Mutating an antibody Fv against the carbon storage regulator

A leucine on a short helix, with an aspartate right next door, is the landmark of this site: a greasy side chain in acidic surroundings. The target is the carbon storage regulator, an RNA-binding protein from Pseudomonadota.

Target sequence: MSYLVLTRREGEQITLRVQPGTDADDLLAQLLLDGITVTVTAVENGRARIGIDAPSDLQILRSELESR

Starting Fv: VH: EVKLVESGGGLVKPGGSLKLSCAASGFNFSRRRMSWVRQTADKRLEWVASINSEGNTDYSGSVKGRFTISRDIARNILYLQMSSLRSEDTAMYYCARILSNRPRFYYWGQGTLVTVSA VL: DVVVTQTPLSLPVSLGDQASISCRSSQSLLDPFGNNLLEWYLQKPGQSPKLLIYKASNLISGVPDRFSGSGSGTDFTLKISRVEAEDLGVYYCFQGGHSSLTFGGGTKLEIK

The predicted pose of the binder on its target:
Amino acid sequence: MSYLVLTRREGEQITLRVQPGTDADDLLAQLLLDGITVTVTAVENGRARIGIDAPSDLQILRSELESR
Amino acid sequence: EVKLVESGGGLVKPGGSLKLSCAASGFNFSRRRMSWVRQTADKRLEWVASINSEGNTDYSGSVKGRFTISRDIARNILYLQMSSLRSEDTAMYYCARILSNRPRFYYWGQGTLVTVSA
Amino acid sequence: DVVVTQTPLSLPVSLGDQASISCRSSQSLLDPFGNNLLEWYLQKPGQSPKLLIYKASNLISGVPDRFSGSGSGTDFTLKISRVEAEDLGVYYCFQGGHSSLTFGGGTKLEIK
Repeated sequence: MSYLVLTRREGEQITLRVQPGTDADDLLAQLLLDGITVTVTAVENGRARIGIDAPSDLQILRSELESR
Repeated sequence: EVKLVESGGGLVKPGGSLKLSCAASGFNFSRRRMSWVRQTADKRLEWVASINSEGNTDYSGSVKGRFTISRDIARNILYLQMSSLRSEDTAMYYCARILSNRPRFYYWGQGTLVTVSA
Repeated sequence: DVVVTQTPLSLPVSLGDQASISCRSSQSLLDPFGNNLLEWYLQKPGQSPKLLIYKASNLISGVPDRFSGSGSGTDFTLKISRVEAEDLGVYYCFQGGHSSLTFGGGTKLEIK
């Protein structure tokens, strides 16, 4: 199960990328079966708490962590 | 493409042991949740056991404590070690790959027959 | 454990007939997002089971549109609008929305 909880402010990004070595047909089937669900779980003090549930073949990245 | 081939079935006496194998190919074995599902002579299907990408296992109540699911990632083999076998364990045993984040058995092997008889 | 009960156990039909198979769950299969976590499988003679329908009503790619699934919560139905010879076999409903994973007892679709 691929589930991530993170906090974003206005203008900040979340990037979904395909895991290296992923079979395209498997990924398409996962998207048709599961989809991608994004939930705003809380909004407070200019921040959104975001839950992301995505197929395991997707990486979920915050923009400030991509350089790492 | 995706291929799942079970082996190791046979005739065994009650109380005996047997180890099933499922050779897997055509997908990233280490990243997929795998299951054993069995079909008895009356055509009923029963989930037996699952192992996830982290190696965590889960078992049906009917086999817990007697069966062990495991895998060899280097060789792409899923195993089912069966012990303390009973006549009600007689079934065709299928290897299945779960593709979804829910237990949906998207790919199935051809099955291997286990007969438990005195 | 959650019990799913199929009716009928045997369904004799003539080719071209409509077929209807019922699956009833002892507990609701509705998840918090409004999805019904019920699947349908078909096992044709001499073959392994294949996933046919997911989330009660969604056809797997390649499944003919003469198949449809419906229902919500505890009561579900699979229908075939015009039965063809390739549709014969045993149909199973399946629930995986609870800690137990359970199949229905199967419905054999066969020629009358």

The structures here are predictions, and every binding change is scored from them computationally, with nothing measured. Numbering is sequential along each chain. Each variant is built on the best design so far, the baseline.

At the start, the landmark, target Leu33, touches heavy-chain Ser100 and Tyr106 and light-chain Tyr54, while heavy-chain arginines pair with target Asp26, Asp34 and Asp57.

Benchmarked against the starting baseline, the light-chain Phe33 to Thr variant ranks about equally for predicted binding. The CDR-L1 phenylalanine rests on target Thr37, whereas threonine makes no lasting contact. Meanwhile, heavy-chain Tyr106 reaches target Ala29 and heavy-chain Tyr107 hydrogen bonds to target Asp26, which may offset the loss. The baseline stays.

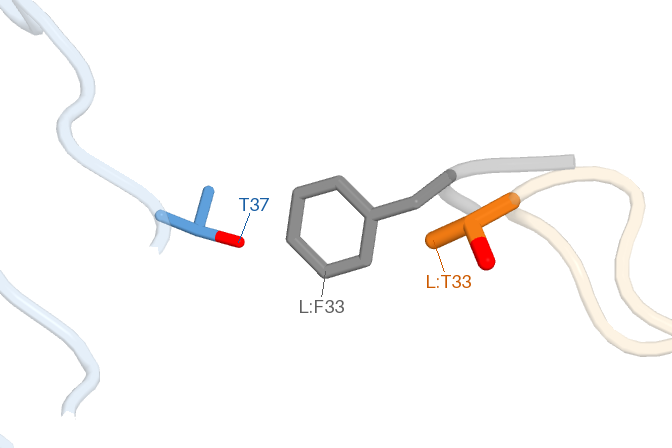
Light-chain Phe33 to Thr beside target Thr37, with the old side chain gray, the new one orange and target residues blue. These views use one predicted model apiece and draw its polar contacts as dashes; the text follows the consensus of the predictions, so the two can differ.

After heavy-chain Tyr106 to Asp, the predicted affinity is higher. This CDR-H3 tyrosine lies against target Leu33, and the aspartate has no stable partner. Elsewhere, heavy-chain Arg31 gains a hydrogen bond to the backbone of target Pro20, and light-chain Phe33 meets target Asp53. The benefit is probably indirect, through how the Fv sits. This becomes the baseline.

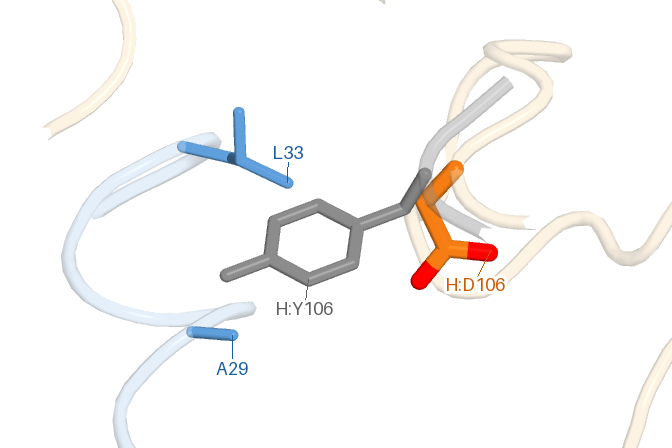
Heavy-chain Tyr106 to Asp with target Ala29 and Leu33.

Looking at heavy-chain Leu99 to Tyr, the computed binding verdict is unfavorable. The CDR-H3 leucine nestles against Asp26, Ala29 and Gln30 on the target helix. With tyrosine, the complex cannot be modelled reliably, perhaps because a long, rigid ring fits that spot poorly. Leucine stays.

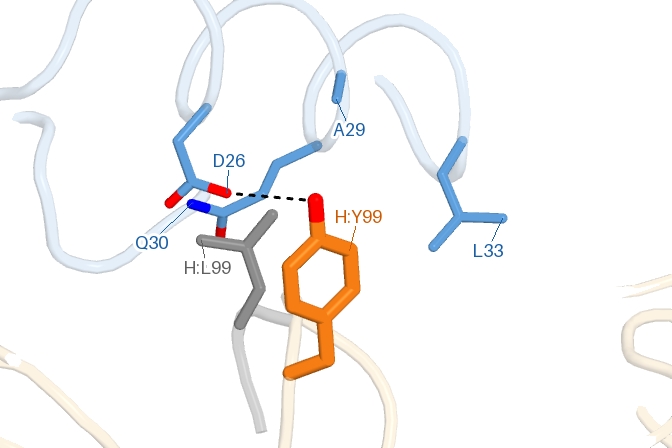
Heavy-chain Leu99 to Tyr with target Asp26, Ala29, Gln30 and Leu33.

Heavy-chain Asn101 to Ile is expected to weaken binding. In the baseline, this CDR-H3 asparagine hydrogen bonds through its backbone to target Asp34, and also bonds to target Asp53 and the backbone of Ala54 and Ser56. Isoleucine gives no dependable structure. Its side chain cannot hydrogen bond, a likely handicap in so polar a spot, and it is dropped.

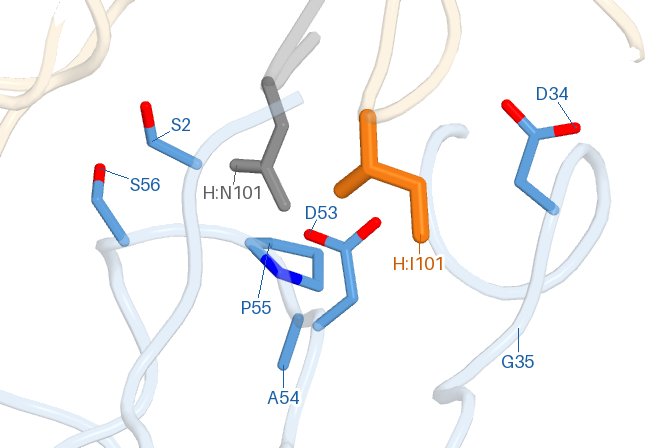
Heavy-chain Asn101 to Ile with target Asp34, Asp53, Ala54 and Ser56.

The heavy-chain Asn101 to Asp mutant is predicted to bind far less avidly than the baseline. Its placement on the target is uncertain too. Aspartate keeps asparagine's shape but trades a hydrogen bond donor for a negative charge, which plausibly clashes with target Asp34 and Asp53. Asparagine stays.

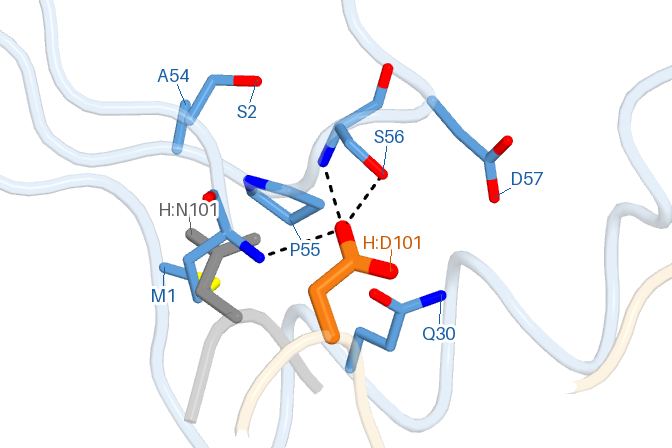
Heavy-chain Asn101 to Asp with target Ala54, Pro55, Ser56 and Asp57.

Against the baseline, the light-chain Tyr54 to His variant ranks about the same for modelled binding. This framework tyrosine leans on target Leu33 and hydrogen bonds to the backbone of target Leu32. Histidine keeps the packing and bonds to the Leu33 backbone instead, while heavy-chain Asn101 loses its bond to target Asp53. Another polar ring apparently does much the same job, but the baseline is unchanged.

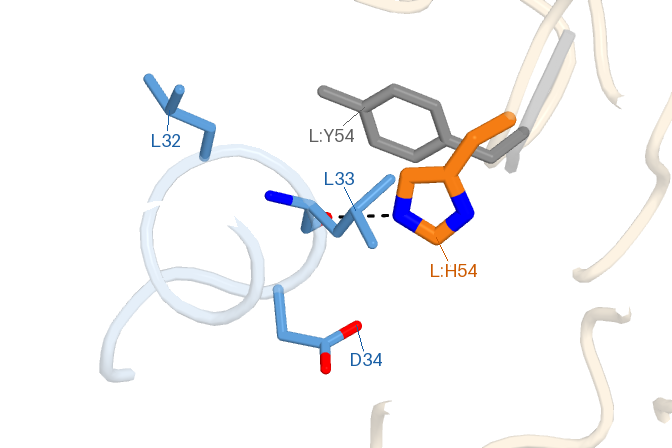
Light-chain Tyr54 to His with target Leu32, Leu33 and Asp34.

After light-chain Phe33 to Thr, now alongside heavy-chain Asp106, the predicted affinity is higher. In this background the phenylalanine lies across target Tyr3, Thr37 and Asp53. Threonine only grazes Thr37, and heavy-chain Leu99 loses touch with target Ala29, so the contacts don't explain the gain. The mutation is carried forward, and its earlier neutral result shows how much background can matter.

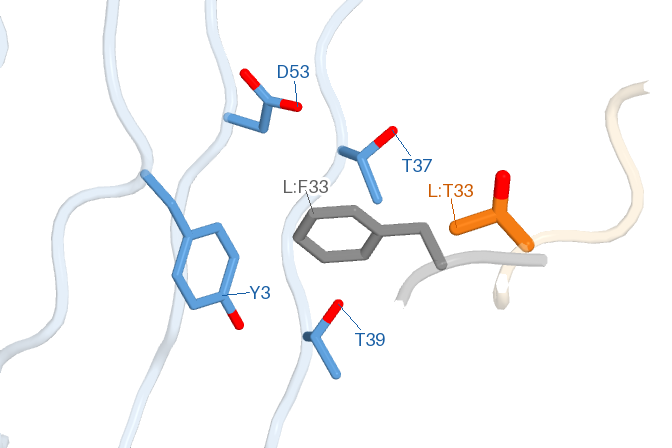
Light-chain Phe33 to Thr with target Tyr3, Thr37, Thr39 and Asp53.

For heavy-chain Arg32 to Lys, the computed binding verdict is strongly unfavorable. The CDR-H1 arginine forms salt bridges with target Asp26 and Asp57, and the lysine variant yields no trustworthy complex. Lysine keeps the charge, so arginine's reach and broad guanidinium group probably matter for spanning these carboxylates. Arginine stays.

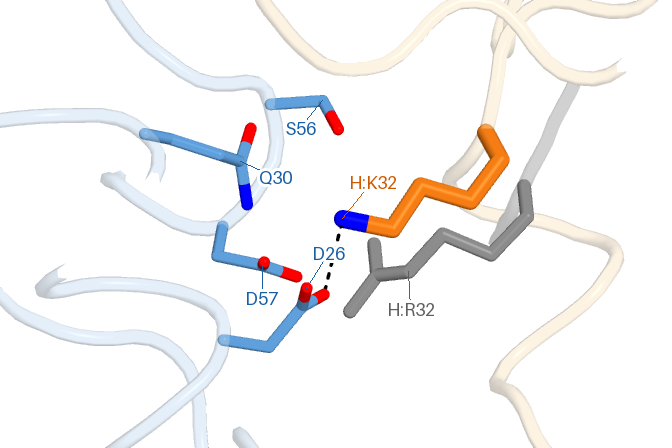
Heavy-chain Arg32 to Lys with target Asp26, Gln30, Ser56 and Asp57.

Heavy-chain Arg104 to Phe is expected to improve binding greatly. This CDR-H3 position gives up a salt bridge with target Asp34 and lays a ring against target Leu33. Heavy-chain Leu99 shifts off target Asp26 onto Ala29 and Leu33, and the backbone of heavy-chain Asn28 gains a hydrogen bond to Asp26. Heavy-chain Arg97 loses its salt bridge to Asp26, and light-chain Tyr54 stops packing against target Leu32. Burying Leu33 seems worth more than those losses, perhaps because exposed charge pairs compete with water. This is the new baseline.

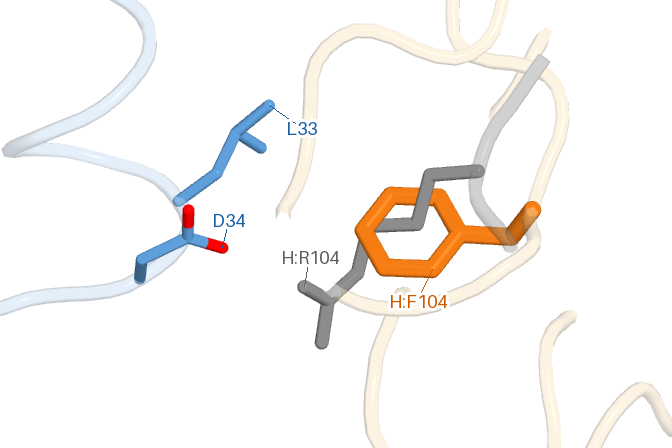
Heavy-chain Arg104 to Phe with target Leu33 and Asp34.

The light-chain Tyr54 to Ser mutant is predicted to bind less avidly than the baseline. Tyrosine's packing on target Leu33 and its bond to the target Leu32 backbone both disappear, and serine finds no consistent replacement. Taken with the histidine result, this suggests the position needs a ring's size and reach. Tyrosine stays.

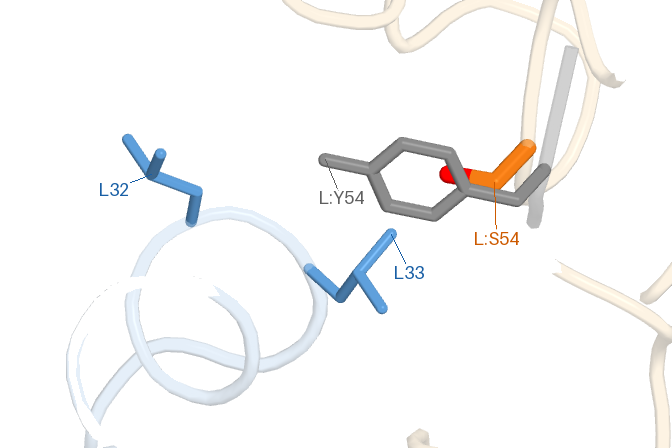
Light-chain Tyr54 to Ser with target Leu32 and Leu33.

Compared with the baseline, the heavy-chain Arg32 to Tyr variant ranks far lower for predicted binding. No convincing arrangement emerges, and a neutral ring cannot reproduce the salt bridges to target Asp26 and Asp57. Together with lysine, this points to a need for both arginine's charge and its shape. The mutation is discarded.

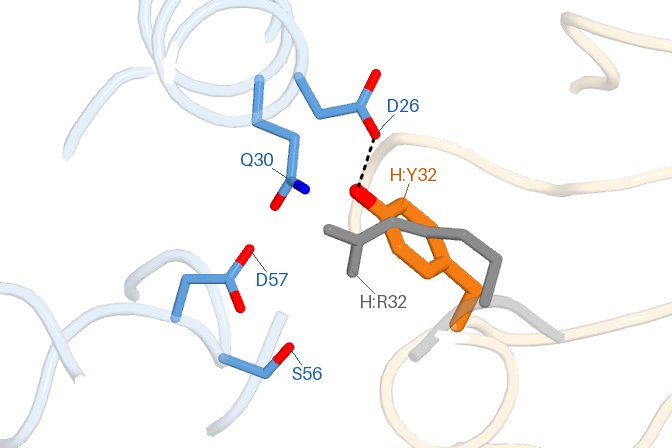
Heavy-chain Arg32 to Tyr with target Asp26, Gln30, Ser56 and Asp57.

After heavy-chain Ser100 to Asn, the modelled affinity is much lower. The CDR-H3 serine tucks against target Leu33 and hydrogen bonds to target Asp34. With asparagine, the binding geometry is left in doubt. It can hydrogen bond too, so its extra bulk is the likelier problem. Serine stays.

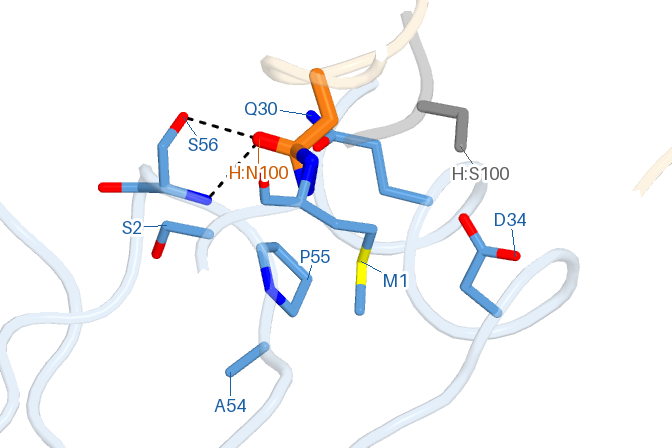
Heavy-chain Ser100 to Asn with target Gln30, Asp34, Pro55 and Ser56.

Looking at heavy-chain Asn101 to Asp on the current baseline, the predicted binding verdict is strongly unfavorable. Asparagine here sits against target Asp34, bonding to it through the backbone, and also bonds to target Asp53 and the Ala54 backbone. Aspartate again gives no reliable complex, consistent with repulsion in either background, and is not kept.

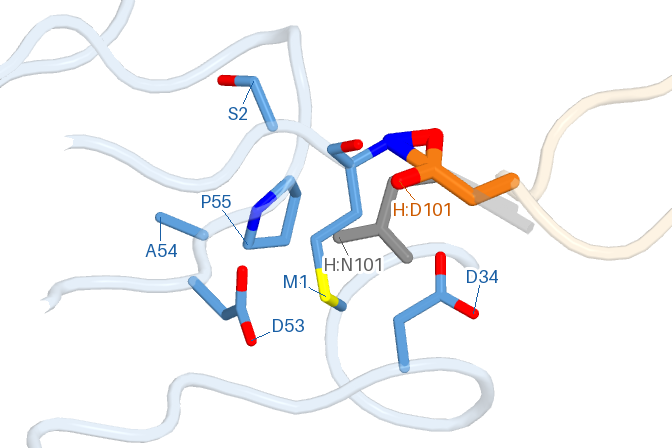
Heavy-chain Asn101 to Asp with target Asp34, Asp53, Ala54 and Pro55.

Heavy-chain Gly26 to Asp is expected to weaken binding. The CDR-H1 glycine just brushes target Asp26, and the aspartate holds no contact. Heavy-chain Arg97 and Leu99 regain target Asp26, but heavy-chain Asn28 loses its backbone bond to it and heavy-chain Arg102 loses a salt bridge with target Asp53. Added negative charge or lost glycine flexibility could be responsible. Glycine stays.

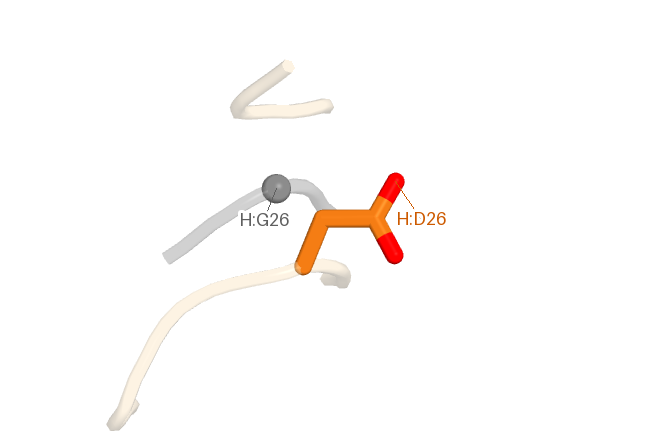
Heavy-chain Gly26 to Asp, with no target residue near enough to draw.

The heavy-chain Asn101 to Glu mutant is predicted to bind far less avidly than the baseline. Glutamate touches target Met1 and Asp34 and keeps the backbone bond to Asp34, but loses the bonds to target Asp53 and Ala54 and puts its charge close to Asp34 and Asp53. Heavy-chain Arg97 and Leu99 return to target Asp26, while heavy-chain Asn28, Leu99 and Arg102 lose target Asp26, Leu33 and Asp53, respectively. Repulsion is the likely cause, and asparagine is retained.

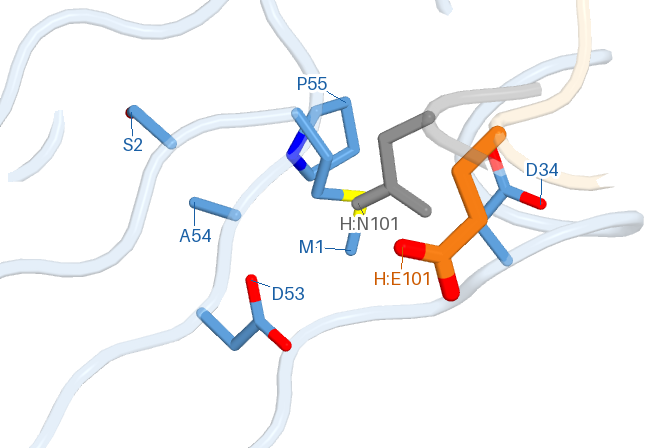
Heavy-chain Asn101 to Glu with target Met1, Asp34, Asp53 and Ala54.

The best design overall carries heavy-chain Tyr106 to Asp, heavy-chain Arg104 to Phe and light-chain Phe33 to Thr. Its predicted binding is far better than the start's, and its interface is modelled with confidence.

Final Fv: VH: EVKLVESGGGLVKPGGSLKLSCAASGFNFSRRRMSWVRQTADKRLEWVASINSEGNTDYSGSVKGRFTISRDIARNILYLQMSSLRSEDTAMYYCARILSNRPFFDYWGQGTLVTVSA VL: DVVVTQTPLSLPVSLGDQASISCRSSQSLLDPTGNNLLEWYLQKPGQSPKLLIYKASNLISGVPDRFSGSGSGTDFTLKISRVEAEDLGVYYCFQGGHSSLTFGGGTKLEIK

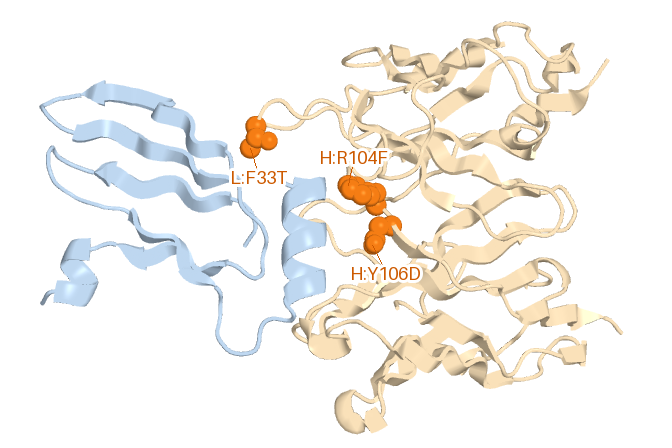
The whole final complex, with the target pale blue, the binder pale orange and side chains that differ from the start as orange spheres.

So what does this target want? The predictions favor hydrophobic cover for target Leu33, from heavy-chain Phe104 and Leu99 and a polar ring at light-chain position 54, whose neighbor Lys55 bonds to the Leu33 backbone. For the acidic surroundings, they favor heavy-chain Arg32 spanning target Asp26 and Asp57, a small serine at heavy-chain 100 beside target Asp34, and a neutral amide at heavy-chain 101 near target Asp53. Heavy-chain Arg31 and Arg102 add salt bridges to target Asp57 and Asp53, though neither is tested by mutation. Heavy-chain Asp106 seems to help indirectly, and light-chain Thr33, which ends up against target Tyr3, helps only once Asp106 is present.

The predictions argue against acids at heavy-chain 26 or 101, isoleucine at 101, bulkier residues at 99 or 100, lysine or tyrosine at 32, and shrinking light-chain Tyr54 to serine. Acidic as the site is, at heavy-chain 104 they prefer a ring on the target's leucine to a salt bridge.